# Nanobody mutations against a Fusobacterium tail fiber protein

The target was the putative tail fiber protein gp53-like C-terminal domain-containing protein from Fusobacterium mortiferum.

Target sequence: MDNLIRINSDINTNILIKTGIFNSKVASGEENTIFFETPFPYKCIAVLVVDSGTSGVAITSWKIHATPTRTSFRAYYTNVQGNASSPYLTYLAIGY

Starting nanobody, numbered sequentially along the chain: EVQLVESGGGLVQAGGSLRLSCAASGSISGVLDMGWYRQAPGKQRVVVASINYKGHAPYSNSVKGRFTISRDNAKNTVYLQMNSLKPEDTAVYYCWLFKRTGVQYWGQGTQVTVSS

This is the structural model for those sequences.
């Protein structure tokens, strides 16, 4: 792994950081499954998300729907207008 | 090296069903995940579903409720039951396998064509 970032702790474990952008094609409030490009070998510790796209509505908020897995996480958006849109999120996932 | 052999593709009318199979052989120790990706003409290869060795199986949004992935660890085989097929499901379907080493393997693909 040429770009491995190591975060030292009480355990000699190499931490992996994965990022990506996702465009939802489902309605406000409906669950999205967002797959990592490649899985974490052992565990996904945490996923952080932000709204990163052009919105056709005043405000879009993203929420993580469930605990992430090695392969994916689940998230949904809501908007102020309640309308369907195709918002983007950017994520940063940390695991090993 | 791991070899993946897909089968079960074909032509089916919209609303129909197909079952894909993929058998893994070779150096199969340390396999964590198996799954299916698909590539429609002119588009990027995207995930359909995956399943880990304990049976946890996330699905892409476009196939939830219609497709079911399953895995037989004794046979090192993954299956994709595809129901309520739509023309949008037309693609080459690739078997995929991921090992704890970080290495992934792909099958050669099987064509699924859904006519309207």
């Amino acid at each position: 792994m040429d770009n491995l970032i190591r975060i030292n702790s009480d355990i000699n474990t190499n931490i992996l950081i994965k990022t990506g952008i996702f465009n939802s094609k489902v309605a406000s409030g409906e669950e999205n499954t967002i797959f990592f490009e490649t899985p974490f070998p052992y565990k996904c510790i945490a996923v952080l998300v932000v709204d990163s796209g052009t919105s056709g509505v005043a405000i879009t908020s993203w929420k993580i729907h469930a605990t992430p897995t090695r392969t994916s996480f689940r998230a949904y958006y809501t908007n102020v207008q309640g309308n369907a849109s195709s918002p983007y999120l950017t994520y940063l996932a940390i695991g090993y | 090296e791991v070899q993946l052999v897909e089968s079960g593709g074909g032509l089916v009318q919209a609303g129909g069903s197909l079952r894909l199979s993929c058998a893994a052989s070779g150096s199969i120790s340390g396999v964590l995940d198996m799954g299916w990706y698909r590539q429609a003409p002119g588009k990027q290869r995207v995930v359909v579903a995956s399943i880990n060795y304990k049976g946890h199986a996330p699905y892409s949004n476009s196939v939830k409720g219609r497709f079911t992935i399953s895995r037989d660890n004794a046979k090192n085989t993954v299956y994709l039951q595809m129901n309520s097929l739509k023309p949008e499901d037309t693609a080459v379907y690739y078997c995929w396998l991921f090992k704890r080493t970080g290495v992934q393997y792909w099958g050669q693909g099987t064509q699924v064509t859904v006519s309207s």

All structures and outcomes here were predicted by computation, and none was tested experimentally.

## p.Pro58Thr

The first candidate replaced Pro58 in the binder's CDR2, which rested against target Phe35. It was predicted to lose much of the affinity of the reference, the best design so far (initially the starting nanobody). No reliable complex emerged, suggesting that threonine could not replace proline's ring or its restraint on the backbone.

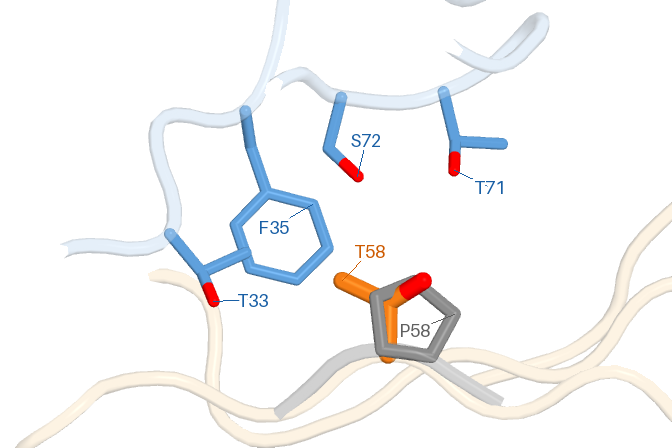
The p.Pro58Thr variant overlaid on the reference pose near target Phe35, with the old side chain gray, the new one orange and target residues blue. Only one of the repeated predictions is pictured each time, with dashes for its possible hydrogen bonds; only those that persist from model to model count as bonds in the text.

## p.Gly102Ala

Binder Gly102, in CDR3, had no consistent target contact. Predicted binding with p.Gly102Ala worsened sharply, and the binder's placement became uncertain. Contacts did not explain this, although the loop may need a backbone shape that glycine adopts more easily.

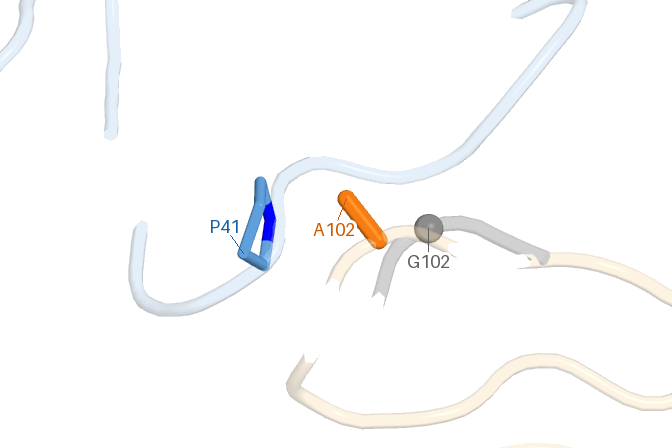
The p.Gly102Ala site with target Pro41.

## p.His56Arg

Binder His56, in CDR2, only grazed target Thr69. With p.His56Arg, the modelled hold on the target loosened greatly, leaving no dependable pose. So light a contact offered little explanation, though arginine's length or charge may have been unwelcome.

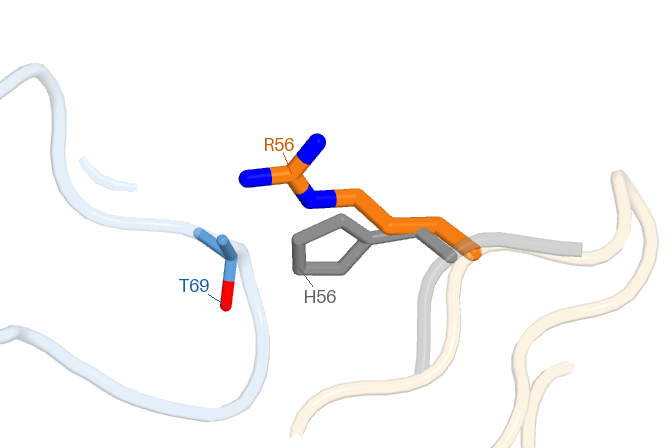
The p.His56Arg site with target Thr69.

## p.Phe98Leu

Binder Phe98, in CDR3, lay against target Pro39. For the candidate carrying p.Phe98Leu, predicted association was strongly disfavored relative to the reference, and the interface was poorly defined. Aromatic faces stack well on proline rings, so leucine probably supplied hydrophobicity without the necessary shape.

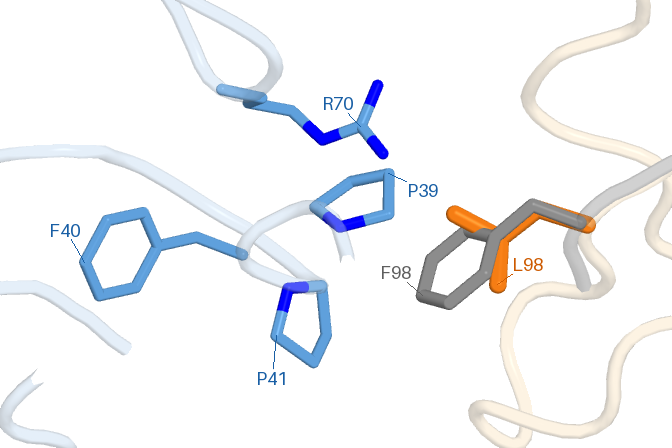
The p.Phe98Leu variant overlaid on the reference pose near target Pro39 and Pro41.

## p.Ser50Arg

Binder Ser50, in CDR2, made only glancing contact with target Phe35 and Thr71. The computed effect of p.Ser50Arg on binding was a large reduction, with no convincing docked arrangement. A long, charged side chain may have been hard to accommodate beside the phenyl ring.

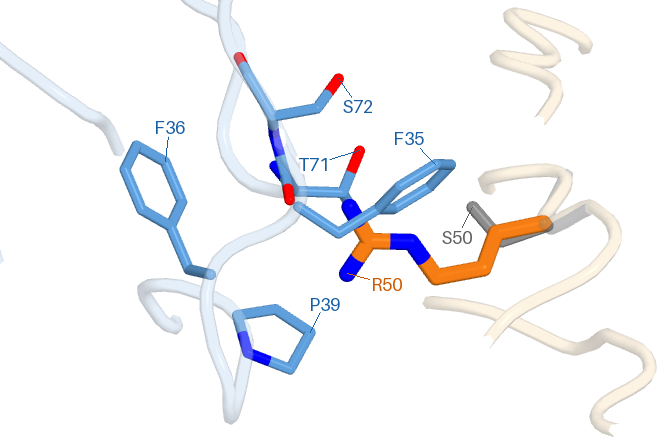
The p.Ser50Arg variant overlaid on the reference pose near target Phe35 and Thr71.

## p.Arg100Met

Binder Arg100, in CDR3, hydrogen-bonded to the backbone of target Pro41 and leaned on Tyr42. The p.Arg100Met variant was predicted to lose substantial affinity, and its position was unresolved. Methionine offers a flexible chain for packing but no hydrogen-bond donor, which likely mattered here.

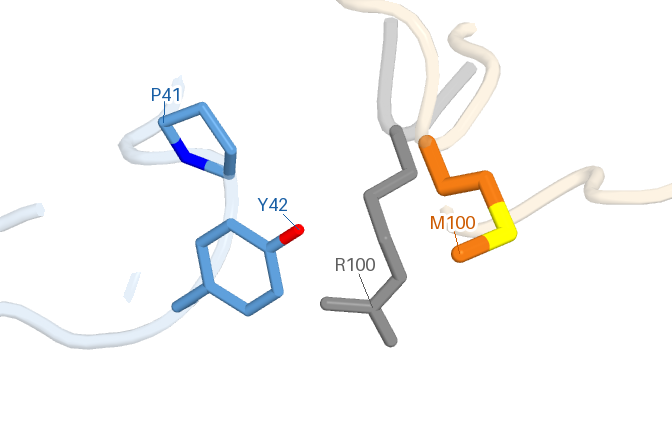
The p.Arg100Met variant overlaid on the reference pose near target Pro41 and Tyr42.

## p.Phe98Lys

This candidate put lysine in place of the binder ring that covered target Pro39. Modelled binding worsened greatly, and no trustworthy pose remained. Like leucine, lysine lacks a flat aromatic face, and it may also have forced a charge into a nonpolar contact.

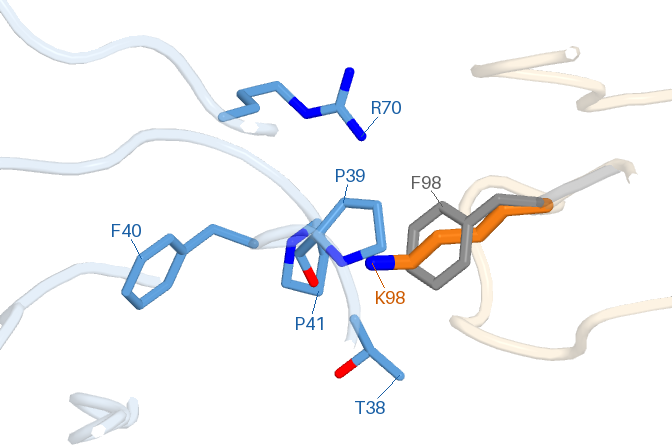
The p.Phe98Lys variant overlaid on the reference pose near target Pro39 and Pro41.

## p.Pro58Asn

Here asparagine replaced the binder proline adjoining target Phe35. The predicted hold loosened markedly, without a settled binding position. As with threonine, a more polar and less constrained residue was probably a poor partner for the phenyl ring.

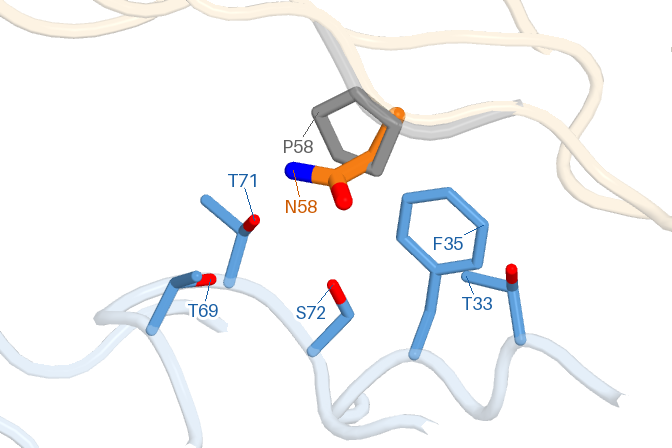
The p.Pro58Asn variant overlaid on the reference pose near target Thr33 and Phe35.

## p.Pro58Ala

Alanine reduced the same binder position, beside target Phe35, to a methyl group. Computed association was heavily disfavored against the reference, and docking was again uncertain. Since alanine is nonpolar, added polarity could not explain every loss here, and the missing proline ring was a likelier common cause.

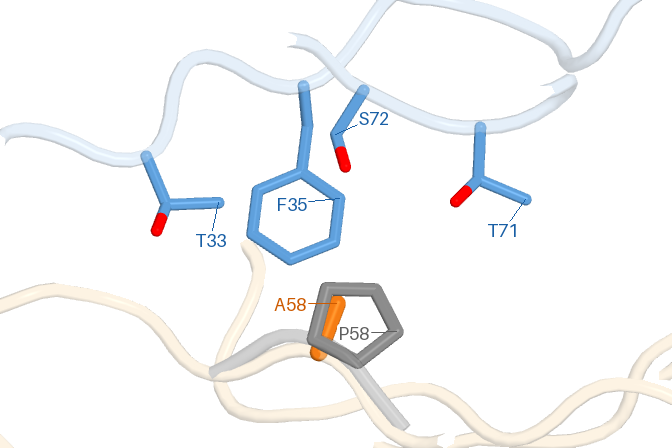
The p.Pro58Ala variant overlaid on the reference pose near target Phe35 and Thr71.

## p.Phe98Trp

This mutation enlarged the binder's aromatic ring over target Pro39. Its predicted effect on binding was a steep reduction, with no credible complex. Aromaticity alone was evidently insufficient: together with leucine and lysine, tryptophan pointed to a site fitted to phenylalanine's size and shape.

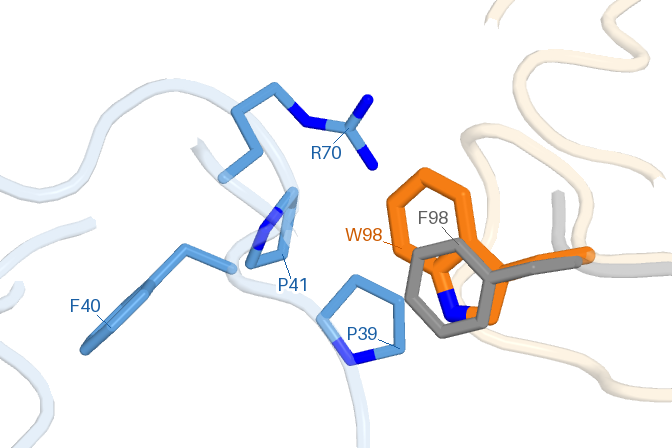
The p.Phe98Trp variant overlaid on the reference pose near target Pro39 and Arg70.

## p.Pro58Glu

Glutamate introduced a negative charge where binder Pro58 met target Phe35. This variant was expected to lose considerable affinity, and it could not be placed reliably. Small, polar and charged replacements had now fared alike, consistent with a need for proline itself. The starting nanobody remained the reference.

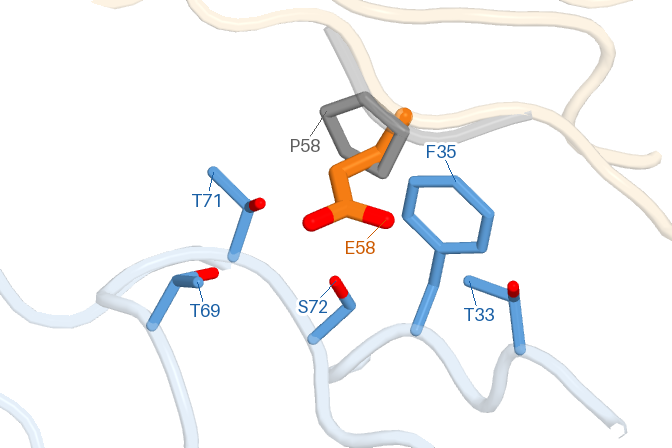
The p.Pro58Glu variant overlaid on the reference pose near target Phe35 and Thr71.

## p.Ser50Ile

Isoleucine replaced the binder serine that skimmed target Phe35 and Thr71. Predicted binding improved greatly, and this candidate became the reference.

Ile50 packed against Phe35. Elsewhere, binder framework residue Asn61 exchanged its hydrogen bond to target Asn32 for one to the backbone of Glu31. The gain probably came from a compact hydrophobic side chain filling space that serine left open and arginine suited poorly.

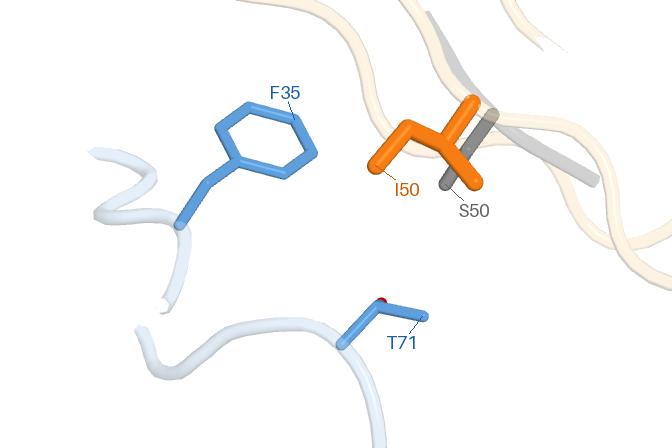
The p.Ser50Ile site with target Phe35 and Thr71.

## p.Leu32Asp

In the new reference, binder Leu32 of CDR1 sat against target Pro41. With p.Leu32Asp, the modelled hold loosened, and the mutation was not kept. Asp32 made no lasting target contact. Although target Arg70 was nearby, the short carboxylate formed no stable salt bridge and apparently just gave up leucine's nonpolar packing.

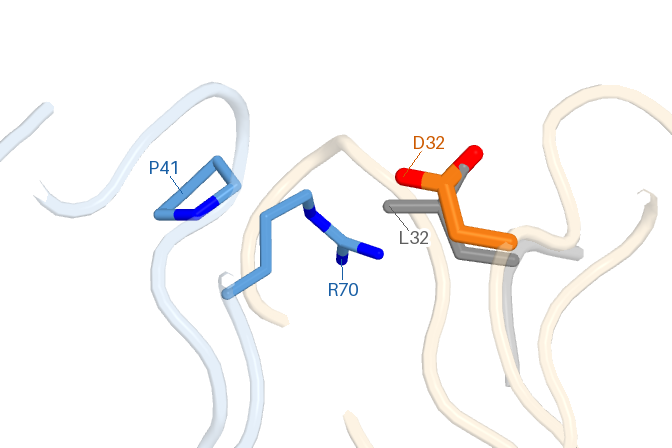
The p.Leu32Asp site with target Pro41 and Arg70.

## p.Asp33Gln

Binder Asp33, also in CDR1, formed a salt bridge with target Arg70. For the p.Asp33Gln candidate, predicted association was far less favorable than for the reference, and no clear pose was found. Glutamine can hydrogen-bond but is longer and neutral, so losing the charge pair was the likely cause.

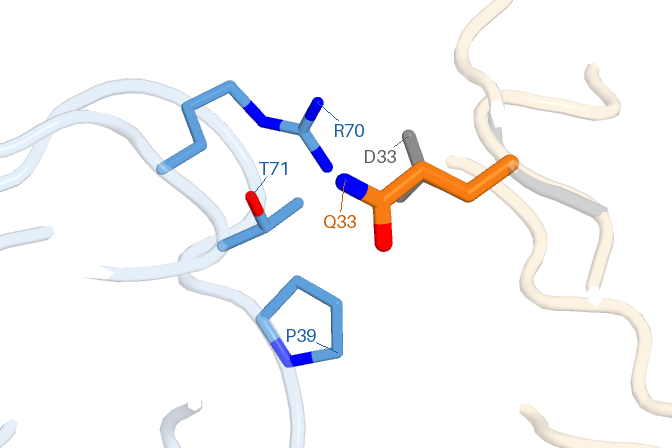
The p.Asp33Gln variant overlaid on the reference pose near target Arg70.

## p.Lys54Glu

Binder Lys54, in CDR2, had no persistent contact with the target. The computed effect of p.Lys54Glu on binding was an improvement, and the reference became p.Ser50Ile + p.Lys54Glu. Glu54 had no regular target partner either, so contacts did not explain the gain. Longer-range electrostatics or a change in loop conformation may have contributed.

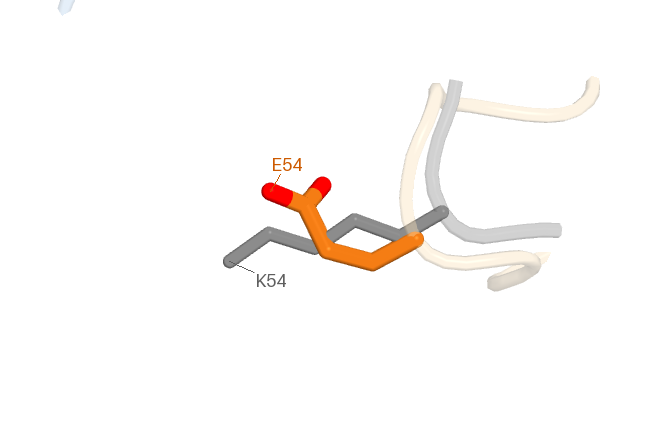
The p.Lys54Glu site, with no target residue close enough to be drawn.

## p.Ile50Ser

This candidate kept Glu54 but restored serine at binder position 50, where isoleucine now packed against both target Phe35 and Thr71. It was predicted to lose a great deal of affinity, so Ile50 was retained. Ser50 again only brushed those two residues, supporting the inference that hydrophobic filling mattered and that Glu54 could not compensate for its loss.

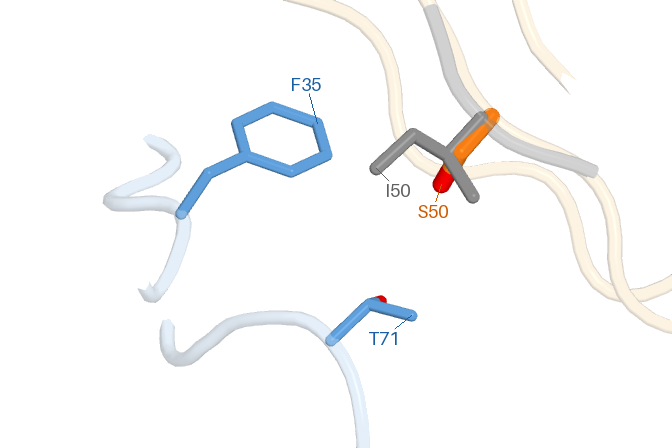
The p.Ile50Ser site with target Phe35 and Thr71.

## The p.Ser50Ile + p.Lys54Glu design

The best design overall carried these two mutations. It had a confidently modelled interface and far better predicted binding than the starting nanobody.

Final sequence: EVQLVESGGGLVQAGGSLRLSCAASGSISGVLDMGWYRQAPGKQRVVVAIINYEGHAPYSNSVKGRFTISRDNAKNTVYLQMNSLKPEDTAVYYCWLFKRTGVQYWGQGTQVTVSS

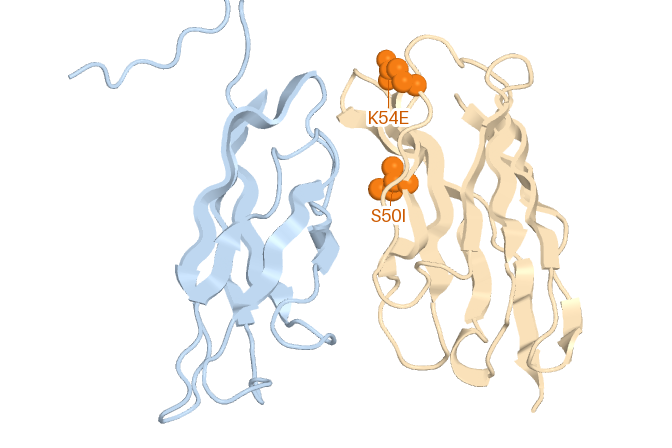
The whole final complex, with the target pale blue, the binder pale orange and the mutated side chains as orange spheres.

## What the predictions favored

The predictions favored close nonpolar packing on two target patches. Phe35, on a strand, was covered by binder Val47, Ile50 and Pro58, with branched hydrophobic bulk preferred at position 50 and proline at 58. The loop prolines Pro39 and Pro41 were covered by binder Leu32, Trp96 and Phe98, with phenylalanine preferred over every alternative tried at 98.

Polar contacts flanked these patches. The modelled interface favored an acid at binder position 33 for target Arg70, and arginine at 100 for the Pro41 backbone and Tyr42. Binder Asn61 hydrogen-bonded to the backbone of target Glu31 and Thr33, and binder Lys64 to Thr33, although neither binder residue was varied, nor were Val47 and Trp96.

The predictions disfavored placing charges at the binder's packing positions, resizing Phe98, or removing Pro58 or the polar groups of Asp33 and Arg100. Binder positions with little or no contact also mattered: glutamate was preferred to lysine at 54, histidine to arginine at 56, and glycine to alanine at 102.